The starting design is a nanobody (VHH) directed at an acetyltransferase from Vibrio.

Target sequence: MLSTQNLLLKPVSDSDLDIYLEILGSDTLTKYLPKGAAYSEEEITRYASNRVAHWQHGYGSYIIYEKNNSSKKLGYVGVEQCAEPAFSDVRYAIVPGYQGKGYVFEAAHAVIEHTFQTTQLEKIYGVALKQNLASLAIIKKLGMTTDTNTALYGDVADLETYSIERG

Starting design: EVQLVESGGGLVQPGGSLRLSCVGSGRFSEEHIFGWYRQAPGQEPEFLARIDRDDDTKYADSVKGRFTISRDLAKSTVYLQMDYLKPEDTAVYYCNAFDREIFDNAWGQGTQVTVSS

Co-folded model of the target and the binder:
């Protein structure tokens, strides 16, 4: 569990399918993901299970809570292996109503810092479709810079790649 | 739910051949990237081969010329043909599929390959 100024971050568990259903089941919240539409319930169940399983590598995804309302899940944030497992990227999402409060940046910054401290990763990537301006703004605020590595996910149209190095 | 199951591993003499299969419980498509990886005890996982759309392939230098990845999307199956096997090829072999639409990986549980005289 990680603690920040405003947030508690708890490693994802089997009890967290509900927040993944809420976020990935929404056309609005999935608009700028590669699928461009809500995931099916079967896809979401598998996706959530894979986040739990990723912790076998010693790092992964967290569920975001406000410190003063630890019963409400706000979203998720994590560093996980890319399609090419030699590389890892940060991923995040937060429900409407809590967007624009700086919470995604606060959570992502804490997770990236903790992941560098507890792993041997030398670099963490950030990727987003070029039309996902909100995610690109967060990536820049995290201090990430343009990266030319195209091996993360193979050929994905309009995918912009950034990274931040350890240290 | 998509699950991957590897098969075709076993004990083989040096210089021999094996063909690994990886069967998916769900349908494969051109939006999937498939790969084979291996891990020997006490070592980091090693990339071996990848196949992408239009049968675009890439191989690790350690296996290039000896291993061949292929796929049959209609049968939801990926193959790794392994020729001229060496004791150094002894490992658990893992299949991976990455789905570009959901932006997520699926891994198999692995199949043991042992190359020994």
């Amino acid at each position: 569990m990680l603690s920040t100024q405003n947030l508690l971050l708890k490693p994802v568990s089997d009890s967290d399918l509900d927040i993944y259903l809420e976020i990935l089941g929404s056309d609005t919240l999935t608009k700028y993901l590669p699928k461009g539409a809500a995931y099916s319930e079967e896809e979401i169940t598998r996706y959530a299970s894979n986040r739990v399983a990723h912790w076998q590598h010693g790092y992964g995804s967290y569920i975001i809570y406000e410190k003063n309302n630890s019963s409400k899940k706000l979203g998720y944030v994590g560093v996980e292996q890319c399609a090419e497992p030699a590389f890892s990227d940060v991923r995040y999402a937060i429900v409407p109503g809590y967007q624009g409060k700086g919470y995604v940046f606060e959570a992502a910054h804490a997770v990236i810092e903790h992941t560098f401290q507890t792993t041997q990763l030398e670099k963490i990537y950030g990727v987003a479709l070029k039309q996902n301006l909100a995610s690109l703004a967060i990536i820049k605020k995290l201090g990430m810079t343009t990266d030319t590595n195209t091996a993360l996910y193979g050929d994905v149209a309009d995918l912009e790649t950034y990274s931040i190095e350890r240290g | 739910e998509v699950q991957l199951v590897e098969s075709g591993g076993g004990l083989v003499q040096p210089g021999g051949s094996l063909r690994l299969s990886c069967v998916g419980s769900g349908r494969f498509s051109e939006e999937h990237i498939f790969g084979w990886y291996r891990q020997a005890p006490g070592q980091e996982p090693e990339f071996l081969a990848r196949i992408d759309r239009d049968d675009d392939t890439k191989y690790a230098d350690s296996v290039k010329g000896r291993f061949t990845i292929s796929r049959d999307l209609a049968k939801s199956t990926v193959y790794l043909q392994m020729d001229y096997l060496k004791p150094e090829d002894t490992a658990v072999y893992y299949c991976n599929a990455f789905d570009r639409e959901i932006f997520d990986n699926a891994w198999g549980q692995g199949t043991q390959v042992t190359v020994s005289s």

All structures and binding outcomes here come from prediction, not measurement. Residues are numbered sequentially along each chain, without an antibody numbering scheme, and edits always refer to the binder.

CDR3 supplies most of the starting interface. Its F98 and F103 lie against target Y153, R100 reaches target D155, and D104 forms a salt bridge with target R51. The loop's backbone hydrogen-bonds to target K35, Y39, N50 and R91. Elsewhere, I33 in CDR1 also meets target Y153, R50 in CDR2 pairs with target E84, and framework Y37 and W107 rest on target P85.

## Trial 1: F98I/R100V/D104W

F98 touches target A83 and Y153, R100 meets target D155 and V156, and D104 engages target Y47, N50 and R51. Set against the starting design, the variant is predicted to bind far more weakly.

No reliable pose emerges. Replacing a small, salt-bridging aspartate with bulky tryptophan is a plausible cause, but the edits cannot be separated.

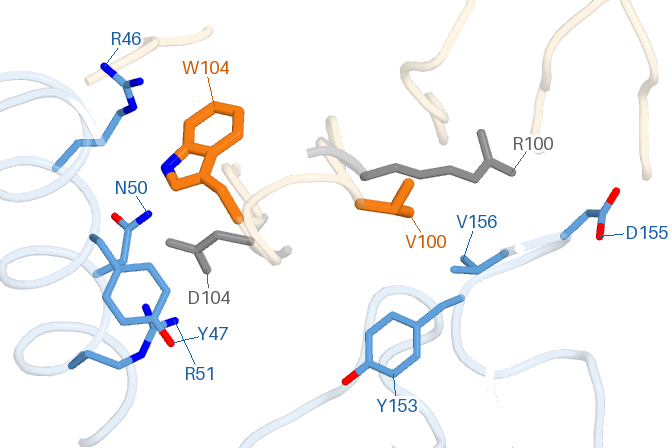
R100V and D104W near target Y47, N50, R51 and D155, with old side chains gray, new ones orange and target residues blue. Throughout, dashed lines are the polar contacts of just the one model drawn; the text goes by what most predictions agree on, which may be fewer bonds.

## Trial 2: D54K

This edit reverses the charge of a CDR2 residue that has no lasting target contact. Modelling D54K suggests better binding, and it is carried forward.

K54 makes no steady contact either, but framework Q39 and P45 now reach target Q56, with P45 also touching target H57. The acidic surface around target D155 may favor a more positive CDR2, though no direct contact explains the gain.

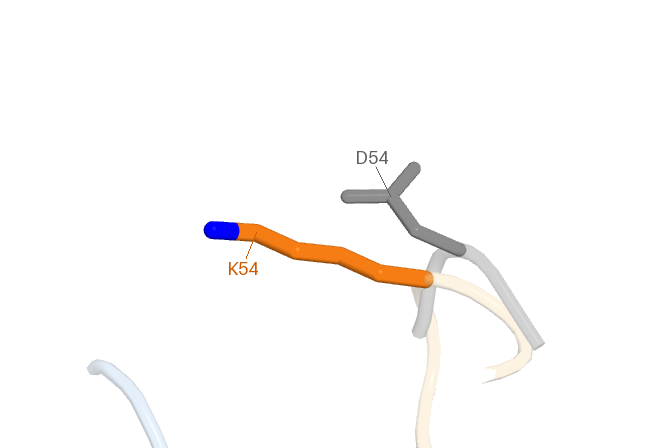
D54K, with no target residue close enough to draw.

## Trial 3: R27N/R50H/E101Y

R27 in CDR1 grazes target E43, R50 pairs with target E84, and E101 shares a backbone hydrogen bond with target K35. One would expect this variant to bind more weakly than the best design so far.

The binder shifts, with Y101 lying against target P34 and K35 while N27 and H50 make only glancing contact. Losing the links to target E84, Q56 and H57 may outweigh the new aromatic packing.

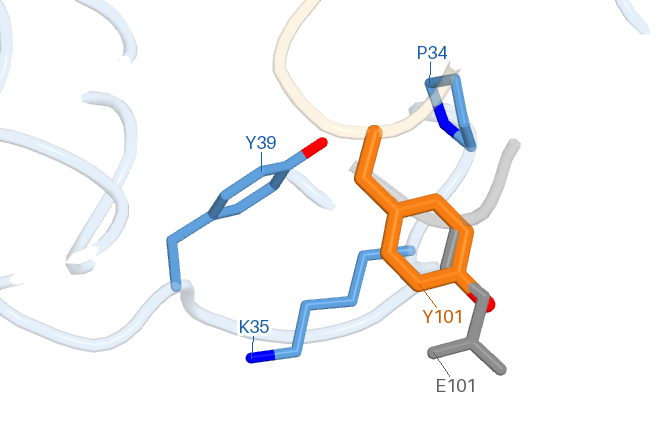
E101Y beside target P34, K35 and Y39.

## Trial 4: F103L

The F103 ring sits among target P34, Y153, V156 and L159. In the prediction, the binder with F103L falls far short of the best design so far.

Leucine keeps the backbone bond to target R91 and still touches P34 and Y153, but no longer reaches V156 or L159. This hydrophobic pocket appears to need the reach and flat face of phenylalanine.

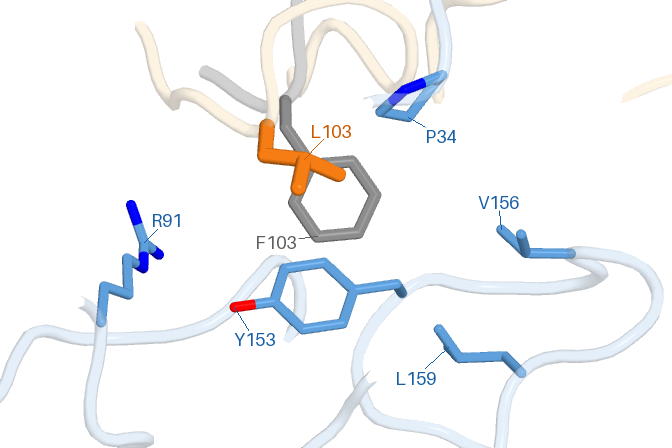
F103L among target P34, R91, Y153, V156 and L159.

## Trial 5: E31K/R53N/K58R

E31 in CDR1 has no steady partner, while in CDR2, R53 now pairs with target D155 and K58 with target E84. Put simply, these edits are predicted to make the binder stick more tightly, and all three are kept.

R58 preserves the salt bridge, N53 only brushes target G154 and D155, and K31 stays free. Binder D104 gains a hydrogen bond to the backbone of target Y47. Arginine's broad charged group may suit target E84, but its contribution is not isolated.

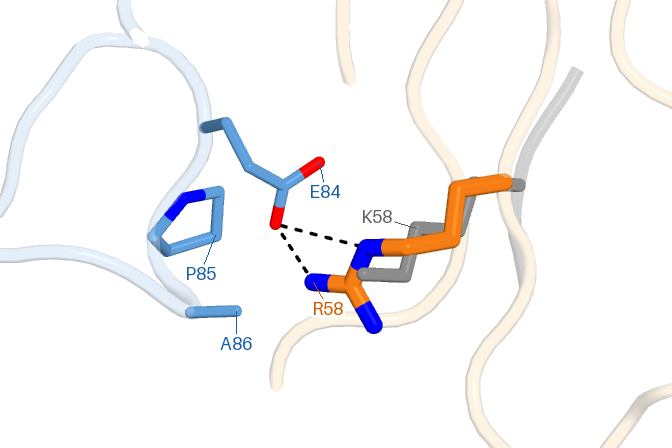
K58R beside target E84, P85 and A86.

## Trial 6: E30R/R50I/R100K

E30 in CDR1 makes no stable contact, R50 pairs with target E84, and R100 bonds to the backbone of target D155 while touching V156. Checked in silico, the combination looks like a wash and is not adopted.

K100 reproduces the arginine's contacts, I50 touches target E84 without a salt bridge, and R30 finds no partner. Packing gained between framework Y37 and target P85 may help offset the lost charge pair.

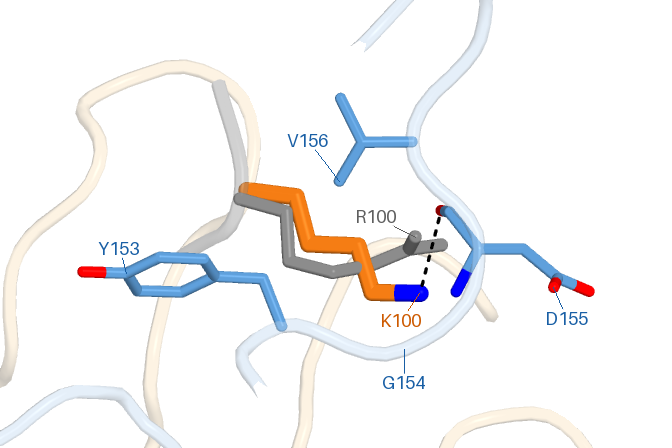
R100K beside target Y153 through V156.

## Trial 7: R100K

R100, which contacts target D155 and V156, is now changed alone. Compared with the best design so far, the variant's computed binding is far inferior.

K100 holds no steady contact, and the pose moves. Because lysine makes these same contacts in trial 6, its fit seems to depend on the surrounding binder residues.

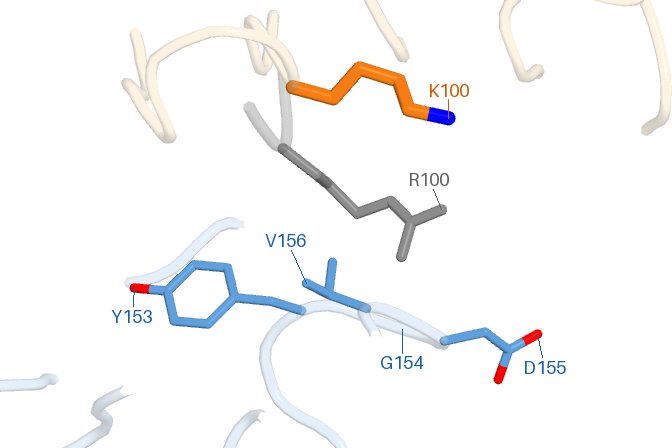
R100K with target Y153, G154, D155 and V156.

## Trial 8: R50Q/I102V/F103W

R50 pairs with target E84, I102 rests on target Y39 and E43, and F103 occupies the pocket beside target Y153. The calculation suggests much poorer binding for this variant.

V102 keeps the same partners, but Q50 loses the salt bridge. W103 stays in the pocket and hydrogen-bonds to target Y153, yet gives up the backbone bond to target R91. The larger ring may displace the loop, although R50Q could also be responsible.

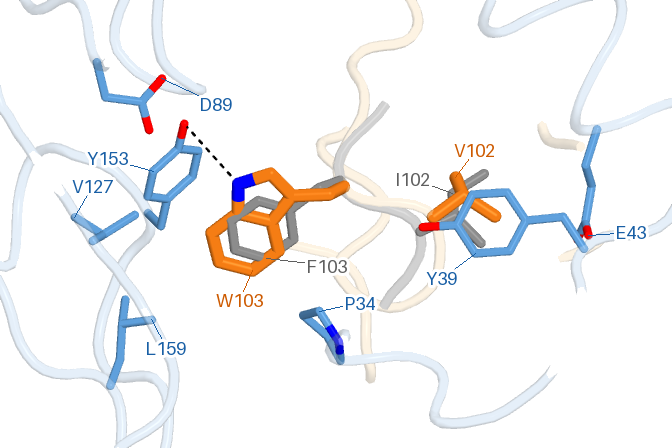
F103W and I102V among target P34, Y39, E43, Y153 and L159.

## Trial 9: R58S/F98I/D104H

R58 pairs with target E84, F98 lies on target A83 and Y153, and D104 engages target Y47, N50 and R51. The variant would be expected to bind far more weakly than the best design so far.

It cannot be placed on the target with confidence. Removing salt-bridge partners and an aromatic ring together probably strips away too much support.

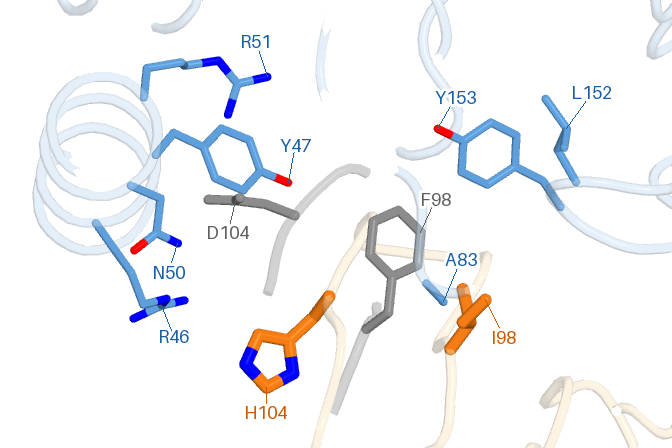
D104H and F98I near target N50, R51, A83 and Y153.

## Trial 10: E30D/F98Y/F103D

E30 has no regular partner, while F98 and F103 both lean on target Y153. The binder with these edits is predicted to underperform the best design so far by a wide margin.

D30 remains free and Y98 keeps its contacts. In a shifted pose, D103 leaves the pocket to pair with target R51 and R91, close to the like-charged target E80. Those salt bridges apparently cannot replace a buried ring.

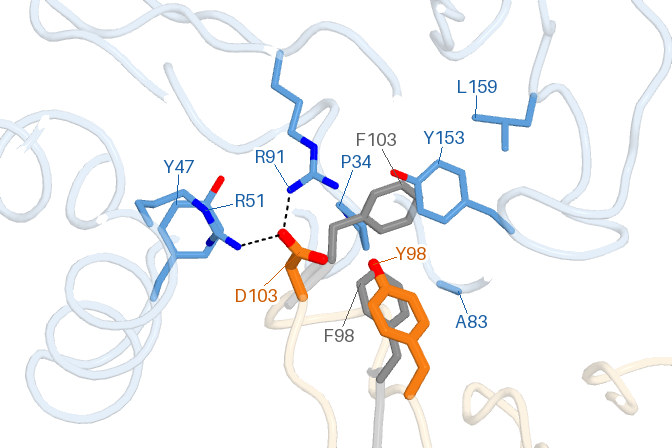
F103D and F98Y among target P34, R51, A83, R91 and Y153.

## Trial 11: R50I

This edit alone replaces an arginine that forms a salt bridge with target E84. In silico, it looks like a large downgrade.

I50 lies against target A83 and E84, and the binder's N-terminus loses contacts with target E43 and R46. The missing charge pair may matter in this background, but trial 6 shows that the same edit can be tolerated alongside others.

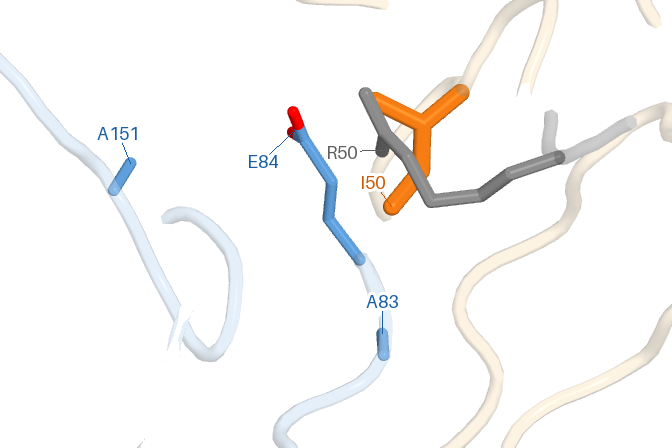
R50I near target A83, E84 and A151.

## Trial 12: H32G/R50I/R100K

H32 in CDR1 has no persistent contact, R50 pairs with target E84, and R100 meets target D155 and V156. Set against the best design so far, this variant has superior predicted binding, and all three edits are carried forward.

I50 touches target E84, and K100 retains the arginine's partners. Binder R27 gains a salt bridge with target E43, I33 reaches target A83, and F103 reaches target V127, although a salt bridge that K54 had acquired with target D155 is lost.

R50I and R100K are each harmful alone, and this variant differs from trial 6 only at binder positions 30 and 32. G32 has no steady contact, so its flexibility may help the loops settle around the other two edits.

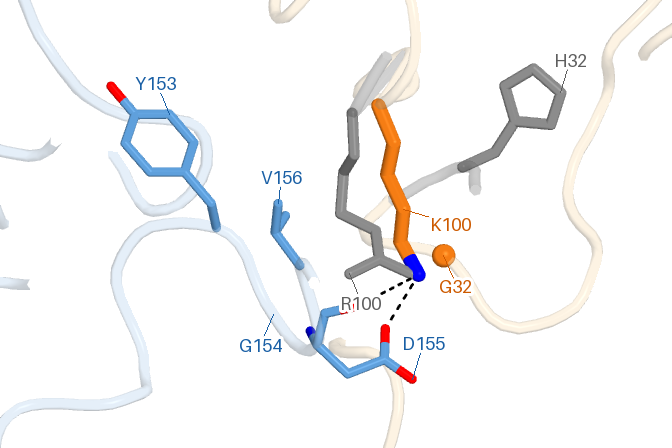
R100K and H32G, with target Y153 through V156.

## Trial 13: N53T/K100I/E101R

N53 skims target G154 and D155, K100 bonds to the backbone of target D155, and E101 lies against target K35. Modelling this set suggests poorer binding.

T53 loses contact, and I100 keeps target V156 but lacks the hydrogen bond. R101 puts positive charge beside target K35 and pairs with target E43, which loses its bridge to binder R27. The missing bond, repulsion and competition could each contribute.

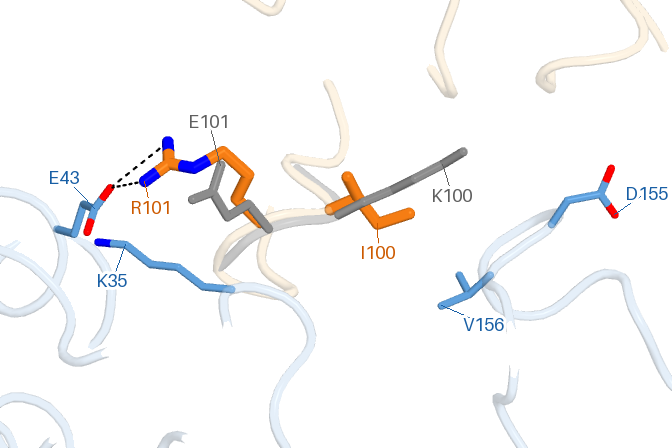
E101R and K100I near target K35, E43, D155 and V156.

## Trial 14: R27L

R27 forms a salt bridge with target E43. One would expect R27L to bind less tightly than the best design so far.

Leucine finds no steady partner. With only one residue changed, the result supports a useful role for this charge pair between CDR1 and the target helix.

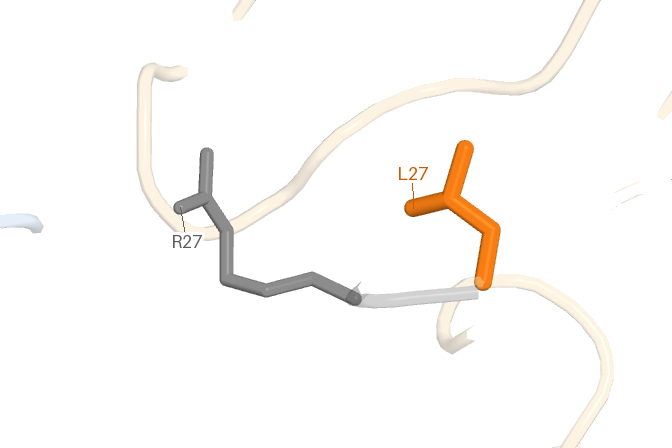
R27L, with no target residue near enough to show.

## Trial 15: N53Q/K100R/D104H

N53 lightly touches target G154 and D155, K100 contacts target D155 and V156, and D104 bonds to target N50 and R51. As modelled, the variant trails far behind the best design so far.

The pose changes, with Q53 bonding to the backbone of target D155 and R100 left with glancing contacts. H104 keeps a hydrogen bond to target N50 but loses the R51 salt bridge. That loss is a likely contributor, though restoring R100 beside I50 also recreates the pairing from trial 11.

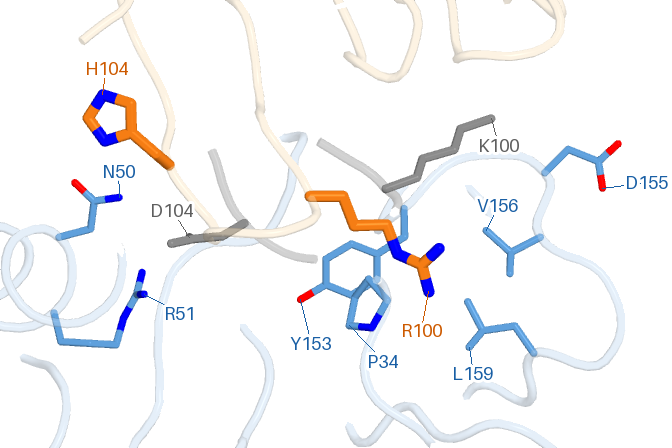
K100R and D104H near target N50, R51, D155 and V156.

## Trial 16: I33R/I50Y/N105S

I33 sits on target A83 and Y153, I50 touches target E84, and the N105 backbone bonds to target N50. In short, the edited binder is predicted to stick much less tightly.

R33 trades its packing for a salt bridge with target E84, which Y50 also touches. The binder moves, and S105 loses the backbone bond. A long, charged side chain probably fits poorly where I33 covers a nonpolar patch.

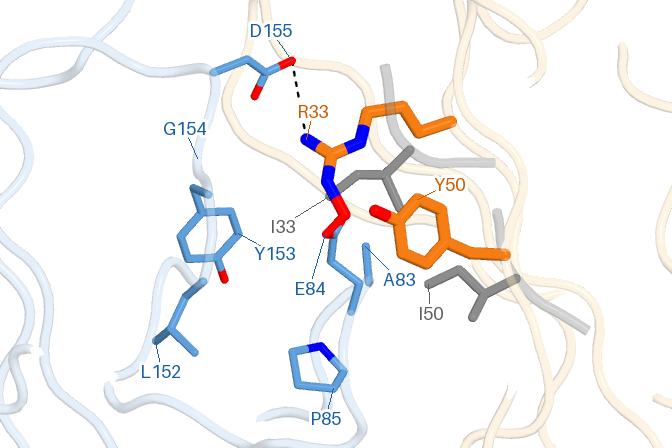
I33R and I50Y near target A83, E84 and Y153.

## Trial 17: I33R/D104G/N105S

I33 covers target A83 and Y153, while D104 and N105 hold the helix around target N50. Checked computationally, this looks like a major downgrade.

There is no dependable pose to inspect. Glycine removes the carboxylate that pairs with target R51, which may compound any cost of the two edits shared with trial 16.

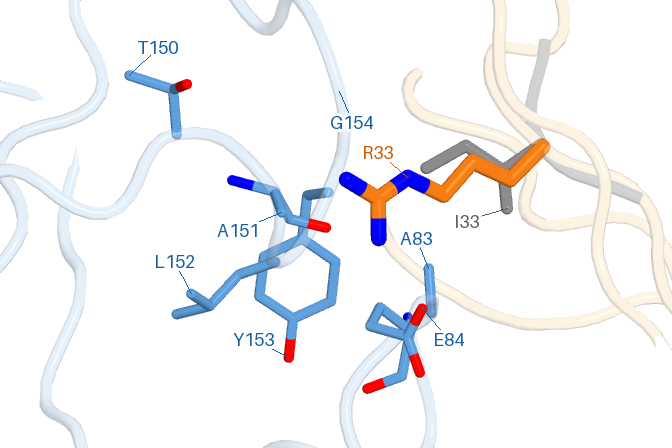
I33R overlaid on the earlier pose, near target A83, E84 and Y153.

## Trial 18: I33D

Here only I33, which rests on target A83 and Y153, is replaced. Beside the best design so far, the variant's predicted binding is far inferior.

D33 makes no lasting contact, the pose shifts, and the framework lets go of target Q56. Together with the I33R variants, this suggests that the patch prefers a hydrophobic side chain to either charge.

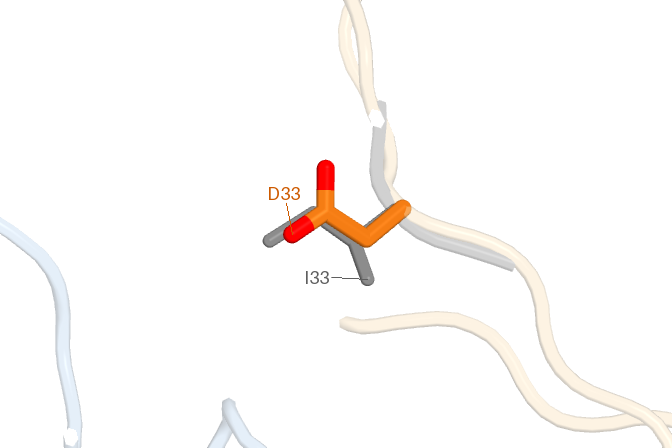
I33D, with no target residue within drawing range.

## The resulting design

The best design overall comes from trial 12 and is predicted to bind far better than the start, with a confidently modelled interface. It carries E31K/H32G/R50I/R53N/D54K/K58R/R100K.

Final design: EVQLVESGGGLVQPGGSLRLSCVGSGRFSEKGIFGWYRQAPGQEPEFLAIIDNKDDTRYADSVKGRFTISRDLAKSTVYLQMDYLKPEDTAVYYCNAFDKEIFDNAWGQGTQVTVSS

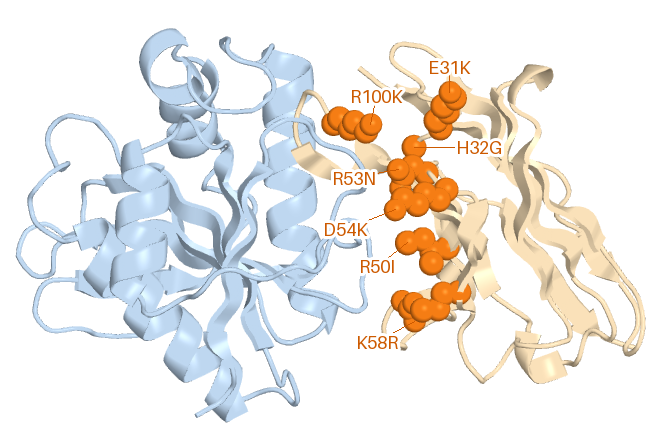
The final complex, with the target pale blue, the binder pale orange and side chains that differ from the start as orange spheres.

## What this target wants

The predictions favor a hydrophobic core around target Y153, built from binder I33, F98 and F103. Single edits support isoleucine at 33 and phenylalanine at 103, while the case for F98 rests on combined edits.

Around that core, they favor matched charges: binder D104 with target R51, binder R27 with target E43, and binder R58 with target E84. Of these, only R27 is tested alone. Binder position 100 appears to need a hydrogen-bond donor that reaches the backbone of target D155, and the CDR3 backbone should keep its bonds to target K35, Y39, N50 and R91.

The predictions discourage charge at binder 33 or 103, resizing F103, and replacing D104. They also caution against transferring R50I or R100K separately, since these appear in an improved design only together with H32G. The predicted gains all leave the hydrophobic core intact and come mostly with edits in CDR1 and CDR2, including positions that make no steady contact with the target.